# Side-chain swaps in a minibinder against a DUF3253 protein

The target was a DUF3253 domain-containing protein from Botryosphaeriales.

Target sequence: MASVDPLRRRLDALLSARTYPKSICPSEVARALTAQDLAFHGAAHWRDLMPDIRARLWQMRVRGEVDILQRGEPIARHVALEDIKGPIRARRVKVAEGS

Starting binder sequence: NEEELFELLEREFEDMDEIFDALYWVEKEIEKKKGVSAELIERFQRLLNDREKKIKDPEDKEFYKKEVKEFLEFLRKNQ

Computed backbone of the complex, before any changes:
């Protein structure tokens, strides 16, 4: 059973609570962390975790779990994380609706 | 350049947290450029103060003011 760290837990919780097509942004995740969560990740301030959150969202996108958006539009397929300029948002990929 | 940085913050944001994400991005770019003009700092201050007026929730407004103050202090240290 894979262990889920506090950052992953908060990221998953926010993504799941946000009703499609609404999205979240990395700062929203970072600000949701408690002081205990920050200490677990060795961070002094919520800003310290922004690169980690962006990287985790990128990996989820590679796995097909989320869409990453800028200015309301999905980013181009060939754009690498280090080449993304400016703020991003993320949302879970739309789940097939029931029968 | 400094006009590109200003444009990152001049746009419409969906919510307050997206603004904070943009502030973070600007901070990192200024660290890479190793400086920011007093003129740009003044432009940022005016822009961000105007956006403060759109925030209705008192707790959100106070948090926003604190984050903007820290952002401006960061910029002044990087002049």

All structures and binding effects described here were computed, not measured.

## 1. D17F, L23F, Y24W

The predicted outcome for these swaps was a large gain of affinity. Binder D17 had paired with target R31 but sat beside the like-charged E28; F17 packed against both and reached C25. Binder W24 kept the tyrosine's contacts with target M50 and P51 and added R47 and R54, while binder F23 only grazed the target. Less repulsion and broader packing probably helped, though no swap was isolated. All three were carried forward.

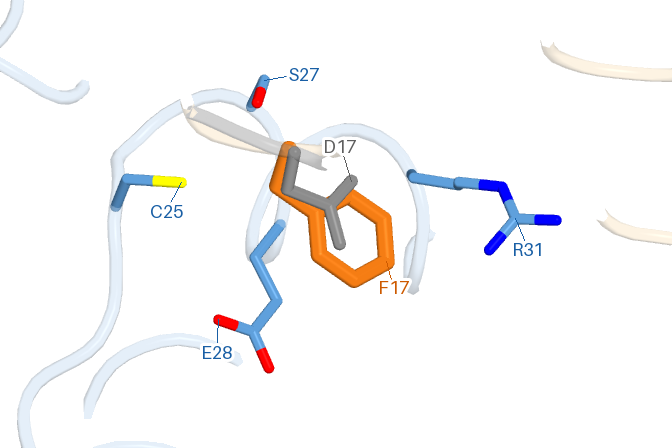
D17F beside target C25, S27, E28 and R31, with the old side chain gray, the new one orange and target residues blue. Here and below, any dashes link polar atoms that lie close in one sampled model; the description keeps to bonds found in a majority of the models.

## 2. F17L, A22G, E27Q

Compared with the best design so far, the computed result was a large loss of binding. Binder L17 retained only the packing against target E28, and binder Q27 gave up the salt bridge to target R47. Glycine may also have loosened the binder's second helix.

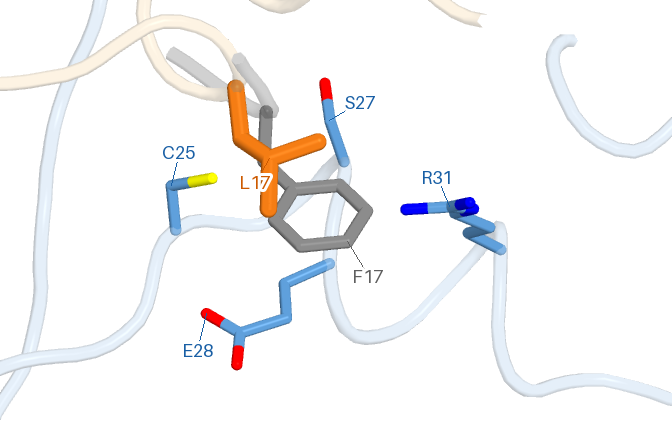
F17L beside target C25, S27, E28 and R31.

## 3. F17L, E18M, E27Y

When these swaps entered the best design so far, predicted binding declined. Leucine again lost target C25 and R31. Binder M18 packed more widely and Y27 formed a hydrogen bond, but their respective salt bridges to target R89 and R47 were gone. The new contacts apparently did not make up the difference.

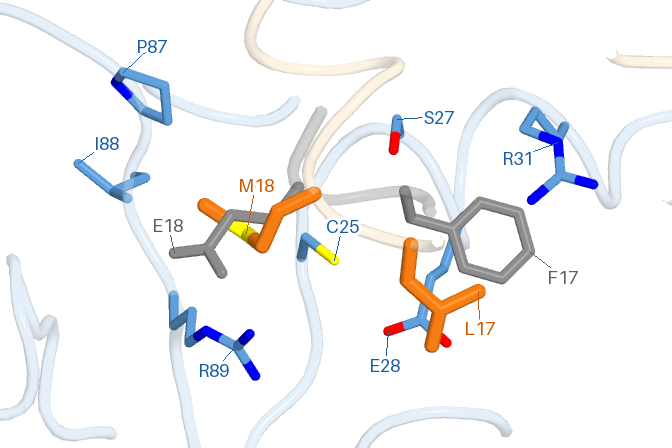
F17L and E18M near target C25, E28, R31, P87 and R89.

## 4. R11W, E14L, E27D

This combination seemed to hurt modelled binding badly. Binder W11 removed a like-charge pairing with target R71, but binder L14 lost the salt bridge to target R89. Binder D27, still acidic but shorter, scarcely reached target R47, suggesting that length mattered alongside charge.

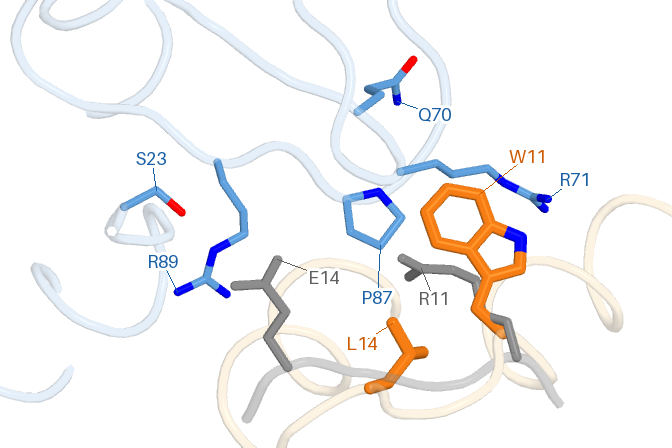
R11W and E14L near target R71, P87 and R89.

## 5. L8N, E14K, E67L

These swaps were a large predicted loss for binding. No reliable complex emerged, leaving only the old contacts to interpret. Lysine reversed a charge that had paired with target R89, and leucine could not reproduce binder E67's hydrogen bond to target W46 or its salt bridge to R47.

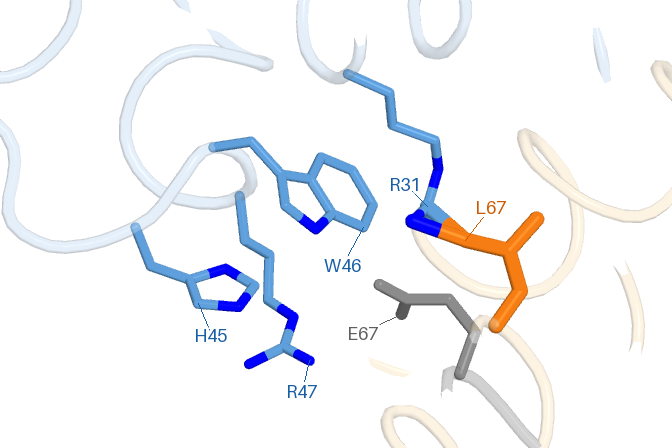
E67L near target R31, H45, W46 and R47.

## 6. E14K, D21T, F71K

The prediction for this variant was a steep loss of affinity, and the binder could not be placed with confidence. The charge facing target R89 was again reversed. Binder D21 had hydrogen-bonded to target S27, while binder F71 had hardly met the target and may have supported the fold.

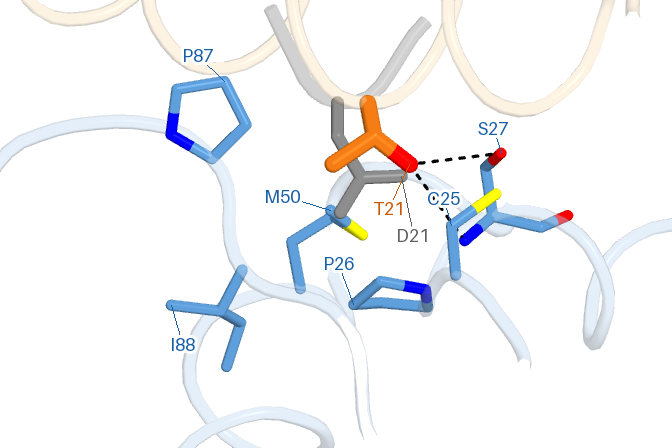
D21T near target C25, P26, S27, M50 and P87.

## 7. F17E, D60L, F71A

Against the best design so far, the computed outcome was a wash. Binder E17 kept the packing on target C25 and E28 and formed a salt bridge to R31, while binder L60 lost one to the same arginine. An acid was thus tolerated at position 17 in this combination, perhaps because glutamate reached farther than the original aspartate. The swaps were not kept.

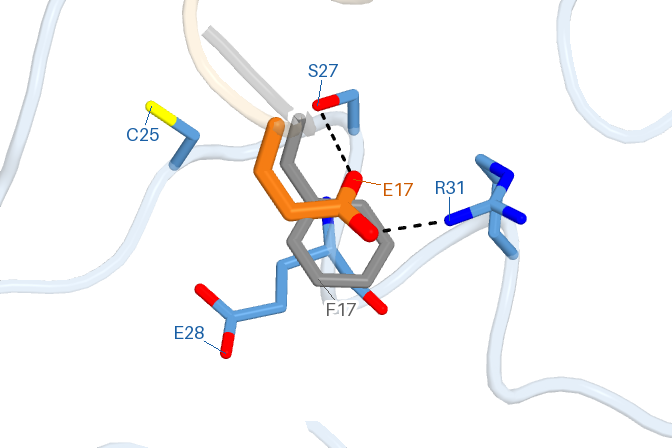
F17E beside target C25, S27, E28 and R31.

## 8. D21F

With D21F introduced, predicted binding improved. The aspartate had hydrogen-bonded to target S27 but lay among the largely nonpolar C25, P26, M50 and P87. Phenylalanine surrendered those bonds, kept the packing and extended it to target R54, G86 and I88. Filling this patch with a ring probably outweighed the polar bonds, since burying a charge is costly. The swap was carried forward.

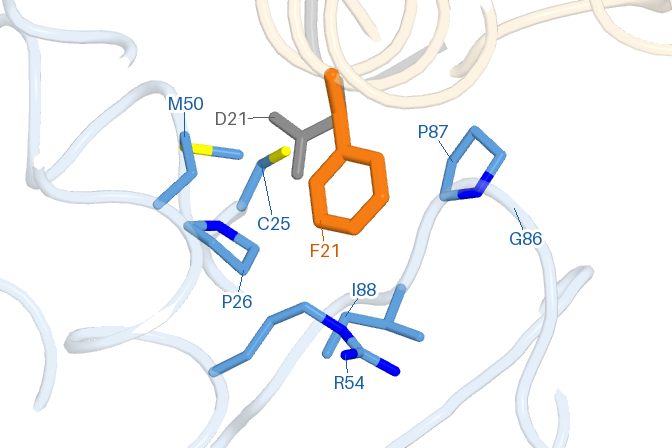
D21F among target C25, P26, M50, R54, G86, P87 and I88.

## 9. F20Y

F20Y appeared to damage predicted binding severely, leaving no dependable pose. Binder F20 had rested against target R31 and W46. Tyrosine added only a hydroxyl, so the site may have lacked either room or a hydrogen-bond partner for it.

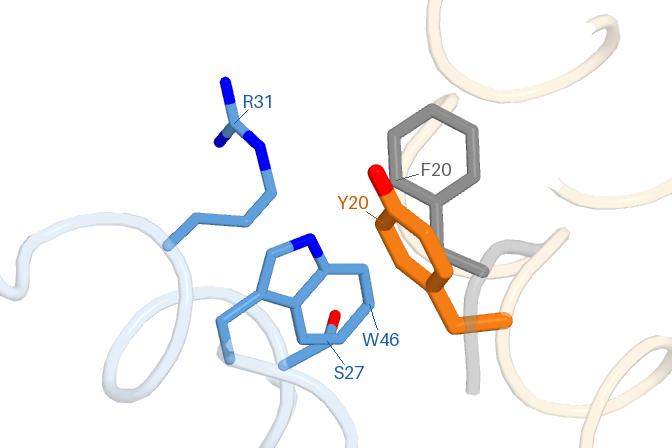
F20Y near target S27, R31 and W46.

## 10. L8V

L8V was binding-neutral in the prediction. Leucine had only brushed target G86, and valine sat just as lightly by G86 and P87, as suited a peripheral position. A new salt bridge between binder E4 and target K85 brought no evident net benefit, and the swap was not kept.

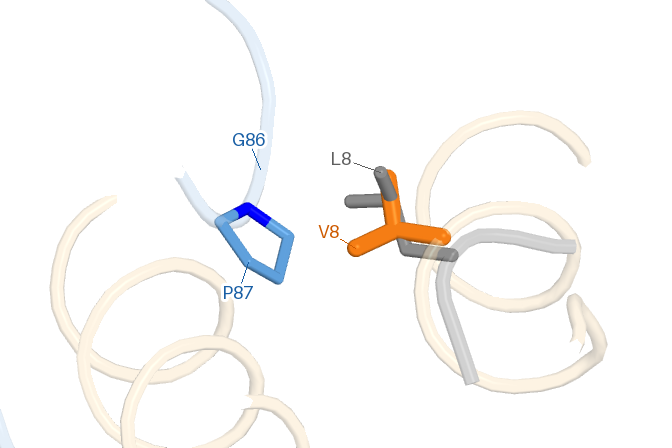
L8V near target G86 and P87.

## 11. F20W, F21I, W25Q

The predicted outcome here was a large loss of affinity, with no trustworthy binding mode. Tryptophan may have crowded target R31 and W46, while isoleucine probably filled less of the patch around target P26 and M50. Glutamine removed a ring that had lain against target R54, I84, K85 and G86. The effects could not be separated.

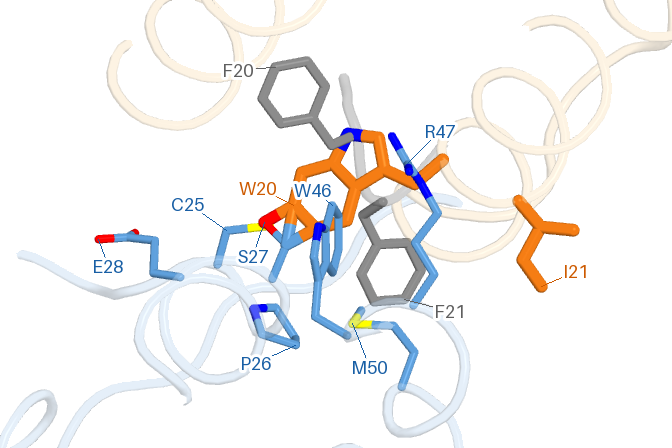
F20W and F21I near target C25, P26, W46 and M50.

## 12. F17A, E18Y, W24Y

Relative to the best design so far, computed binding fell sharply, and the pose was uncertain. Alanine removed the ring spanning target C25, E28 and R31, and binder Y18 lacked the charge to pair with target R89. Position 24 reverted to the tyrosine that had covered less surface at the start.

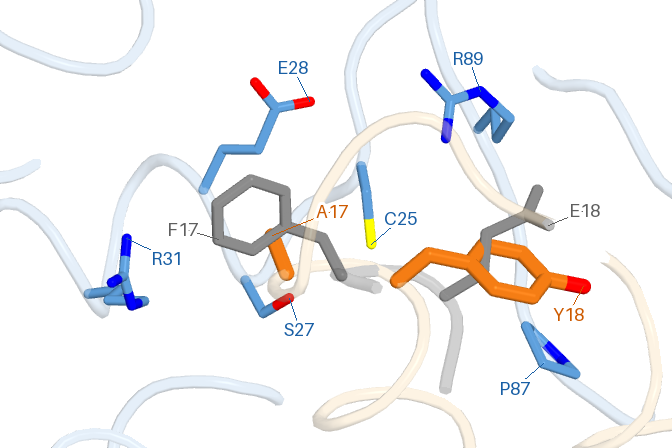
F17A and E18Y near target C25, E28, R31 and R89.

## 13. E18S

When E18S was introduced, modelled binding declined. Glutamate had both packed against target R89 and formed a salt bridge with it, whereas serine offered only a hydrogen bond. Binder F20 and E67 also lost interactions with target R31. This lone swap suggested that a long, acidic side chain suited R89 better than a short, polar one.

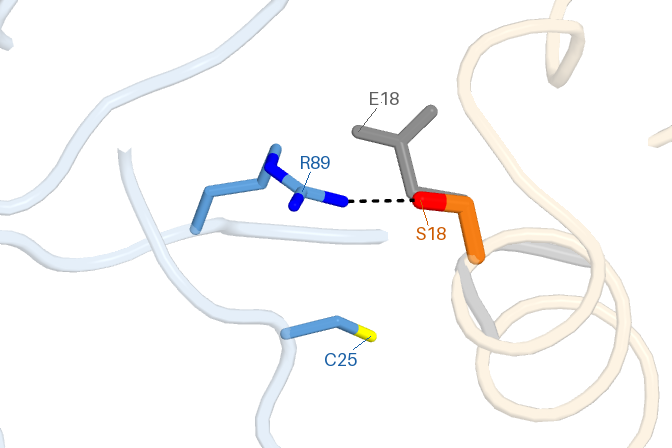
E18S beside target C25 and R89.

## 14. W24P

W24P looked very harmful to predicted binding, and no convincing complex formed. The swap removed the broad ring covering target R47, M50, P51 and R54. Proline also lacks the backbone NH needed for helical hydrogen bonding, so it may have distorted the binder's main contact helix.

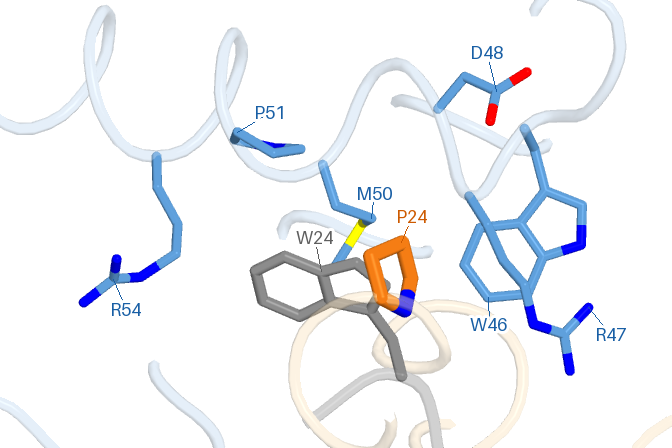
W24P laid onto the earlier design's pose, near target R47, M50, P51 and R54.

## 15. F13E

F13E was a large loss for computed binding. Binder F13 had only skimmed target P87, and glutamate made no lasting contact, which alone hardly explained the result. However, neighbouring binder E14 lost its packing and salt bridge with target R89, so the ring may have held the loop in position.

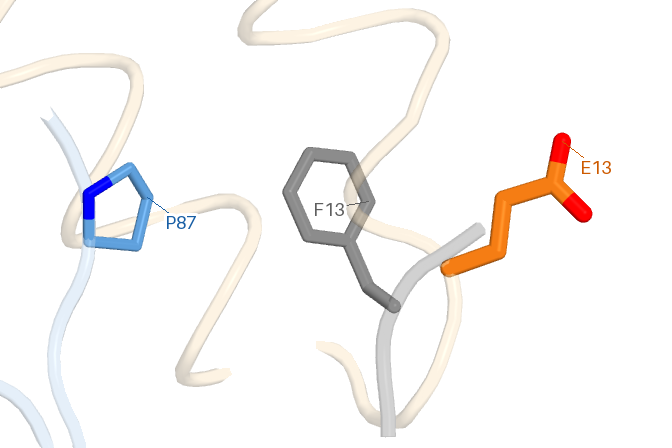
F13E near target P87.

## 16. F17K, W24F, E27Y

The prediction for these swaps was a marked loss of affinity, without a reliable pose. Lysine put a positive charge where the binder had touched target R31, phenylalanine offered less surface than binder W24, and tyrosine removed an acid paired with target R47. Any of these could have contributed.

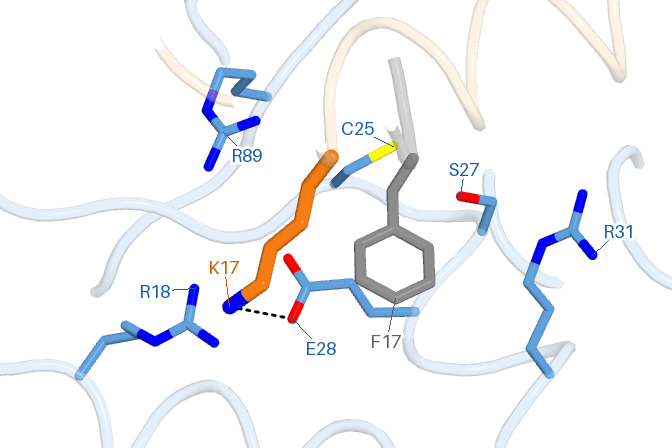
F17K near target C25, E28, R31 and R89.

## 17. A22E, F23K, E27M

Set against the best design so far, this variant showed a large predicted loss, and its placement was unresolved. Binder A22 had packed against target P87, an unpromising partner for an acid. The other swaps added a positive charge and removed a negative one near target R47, plausibly making that region repulsive.

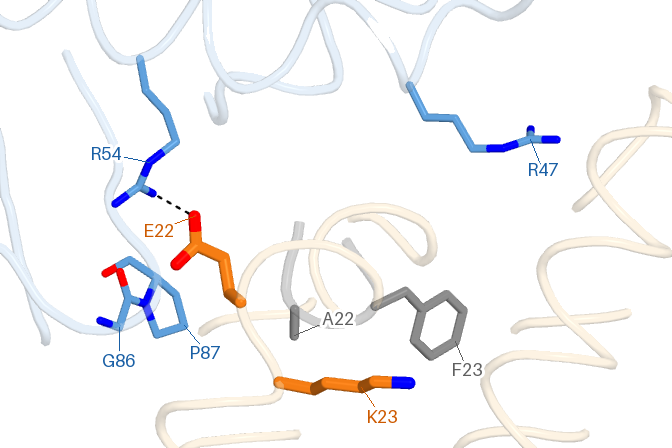
A22E and F23K near target R47, R54, G86 and P87.

## 18. R11D, W24I, W25N

With these swaps in place, predicted binding dropped steeply and no credible pose remained. Aspartate might have complemented target R71, but the variant also lost both interface tryptophans, which had covered the target helix around M50 and the loop around K85. Smaller side chains probably could not replace that surface.

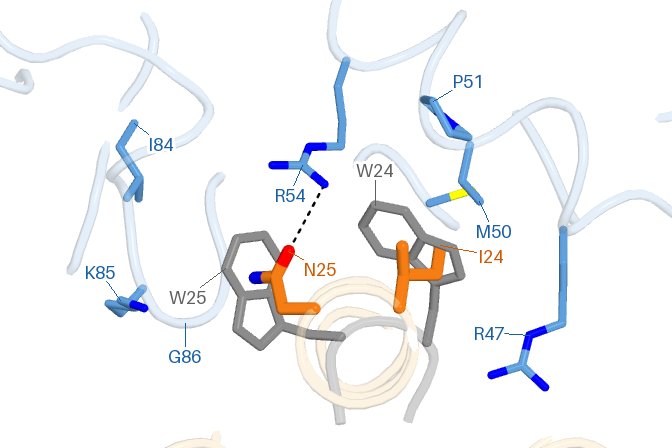
W24I and W25N near target M50, P51, R54, I84 and K85.

## 19. F13Y, A22V, F63L

Together these swaps seemed to help predicted binding. Binder Y13 settled against target P87, which phenylalanine had only grazed. Binder V22 kept its contact with that proline using a larger nonpolar group, and binder L63 still touched target R31. A closer fit around the proline was a plausible explanation, though no swap was tested alone. All three were kept.

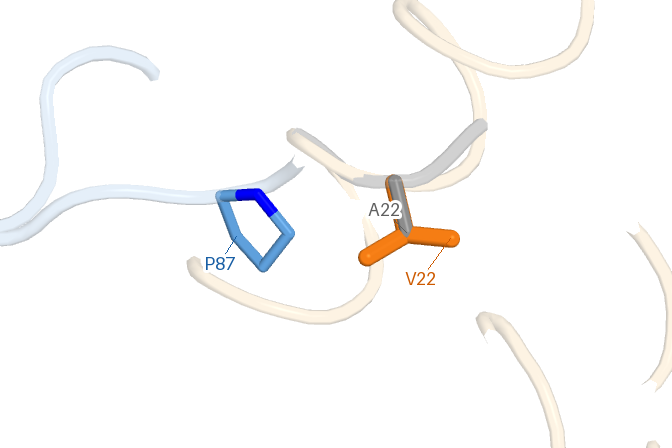
A22V beside target P87.

## What the predictions favored

Variant 19 was the best design overall, carrying F13Y, D17F, D21F, A22V, L23F, Y24W and F63L. Its interface was confidently modelled, and its predicted binding was far better than that of the starting design.

Final binder sequence: NEEELFELLEREYEDMFEIFFVFWWVEKEIEKKKGVSAELIERFQRLLNDREKKIKDPEDKELYKKEVKEFLEFLRKNQ

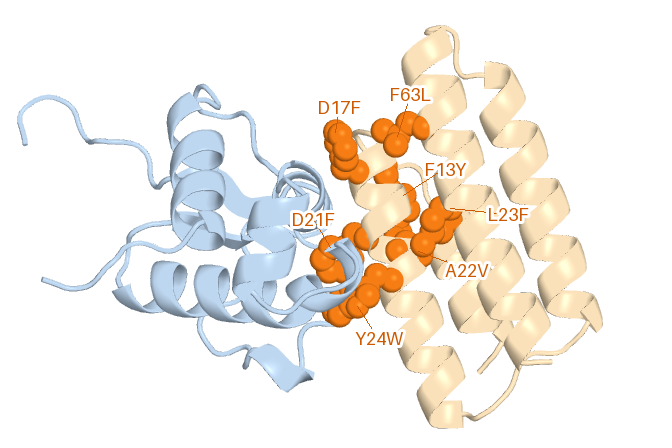
The final complex, with the target pale blue, the binder pale orange and side chains that differ from the start as orange spheres.

The predictions favored an aromatic face on the binder's second helix. The clearest single gain came from F21, in the nonpolar patch around target P26, M50 and P87. Binder F20, against target R31 and W46, did not tolerate even tyrosine. Tryptophans at binder positions 24 and 25 looked valuable, although most of that evidence came from combined swaps. Position 17 did best with side chains reaching target C25, E28 and R31: phenylalanine or, in one combination, glutamate. Near target P87, the preference was for an aromatic residue at binder position 13 and a small nonpolar one at 22.

Around this core, the predictions favored glutamates facing the target's arginines: binder E14 and E18 toward R89, and binder E27, E67 and E70 toward R47. Of these, only E18 was swapped alone. The changes to avoid, as modelled, were shortening, neutralizing or reversing such acids, shrinking the central rings, placing an acid at position 13, and putting proline in the contact helix.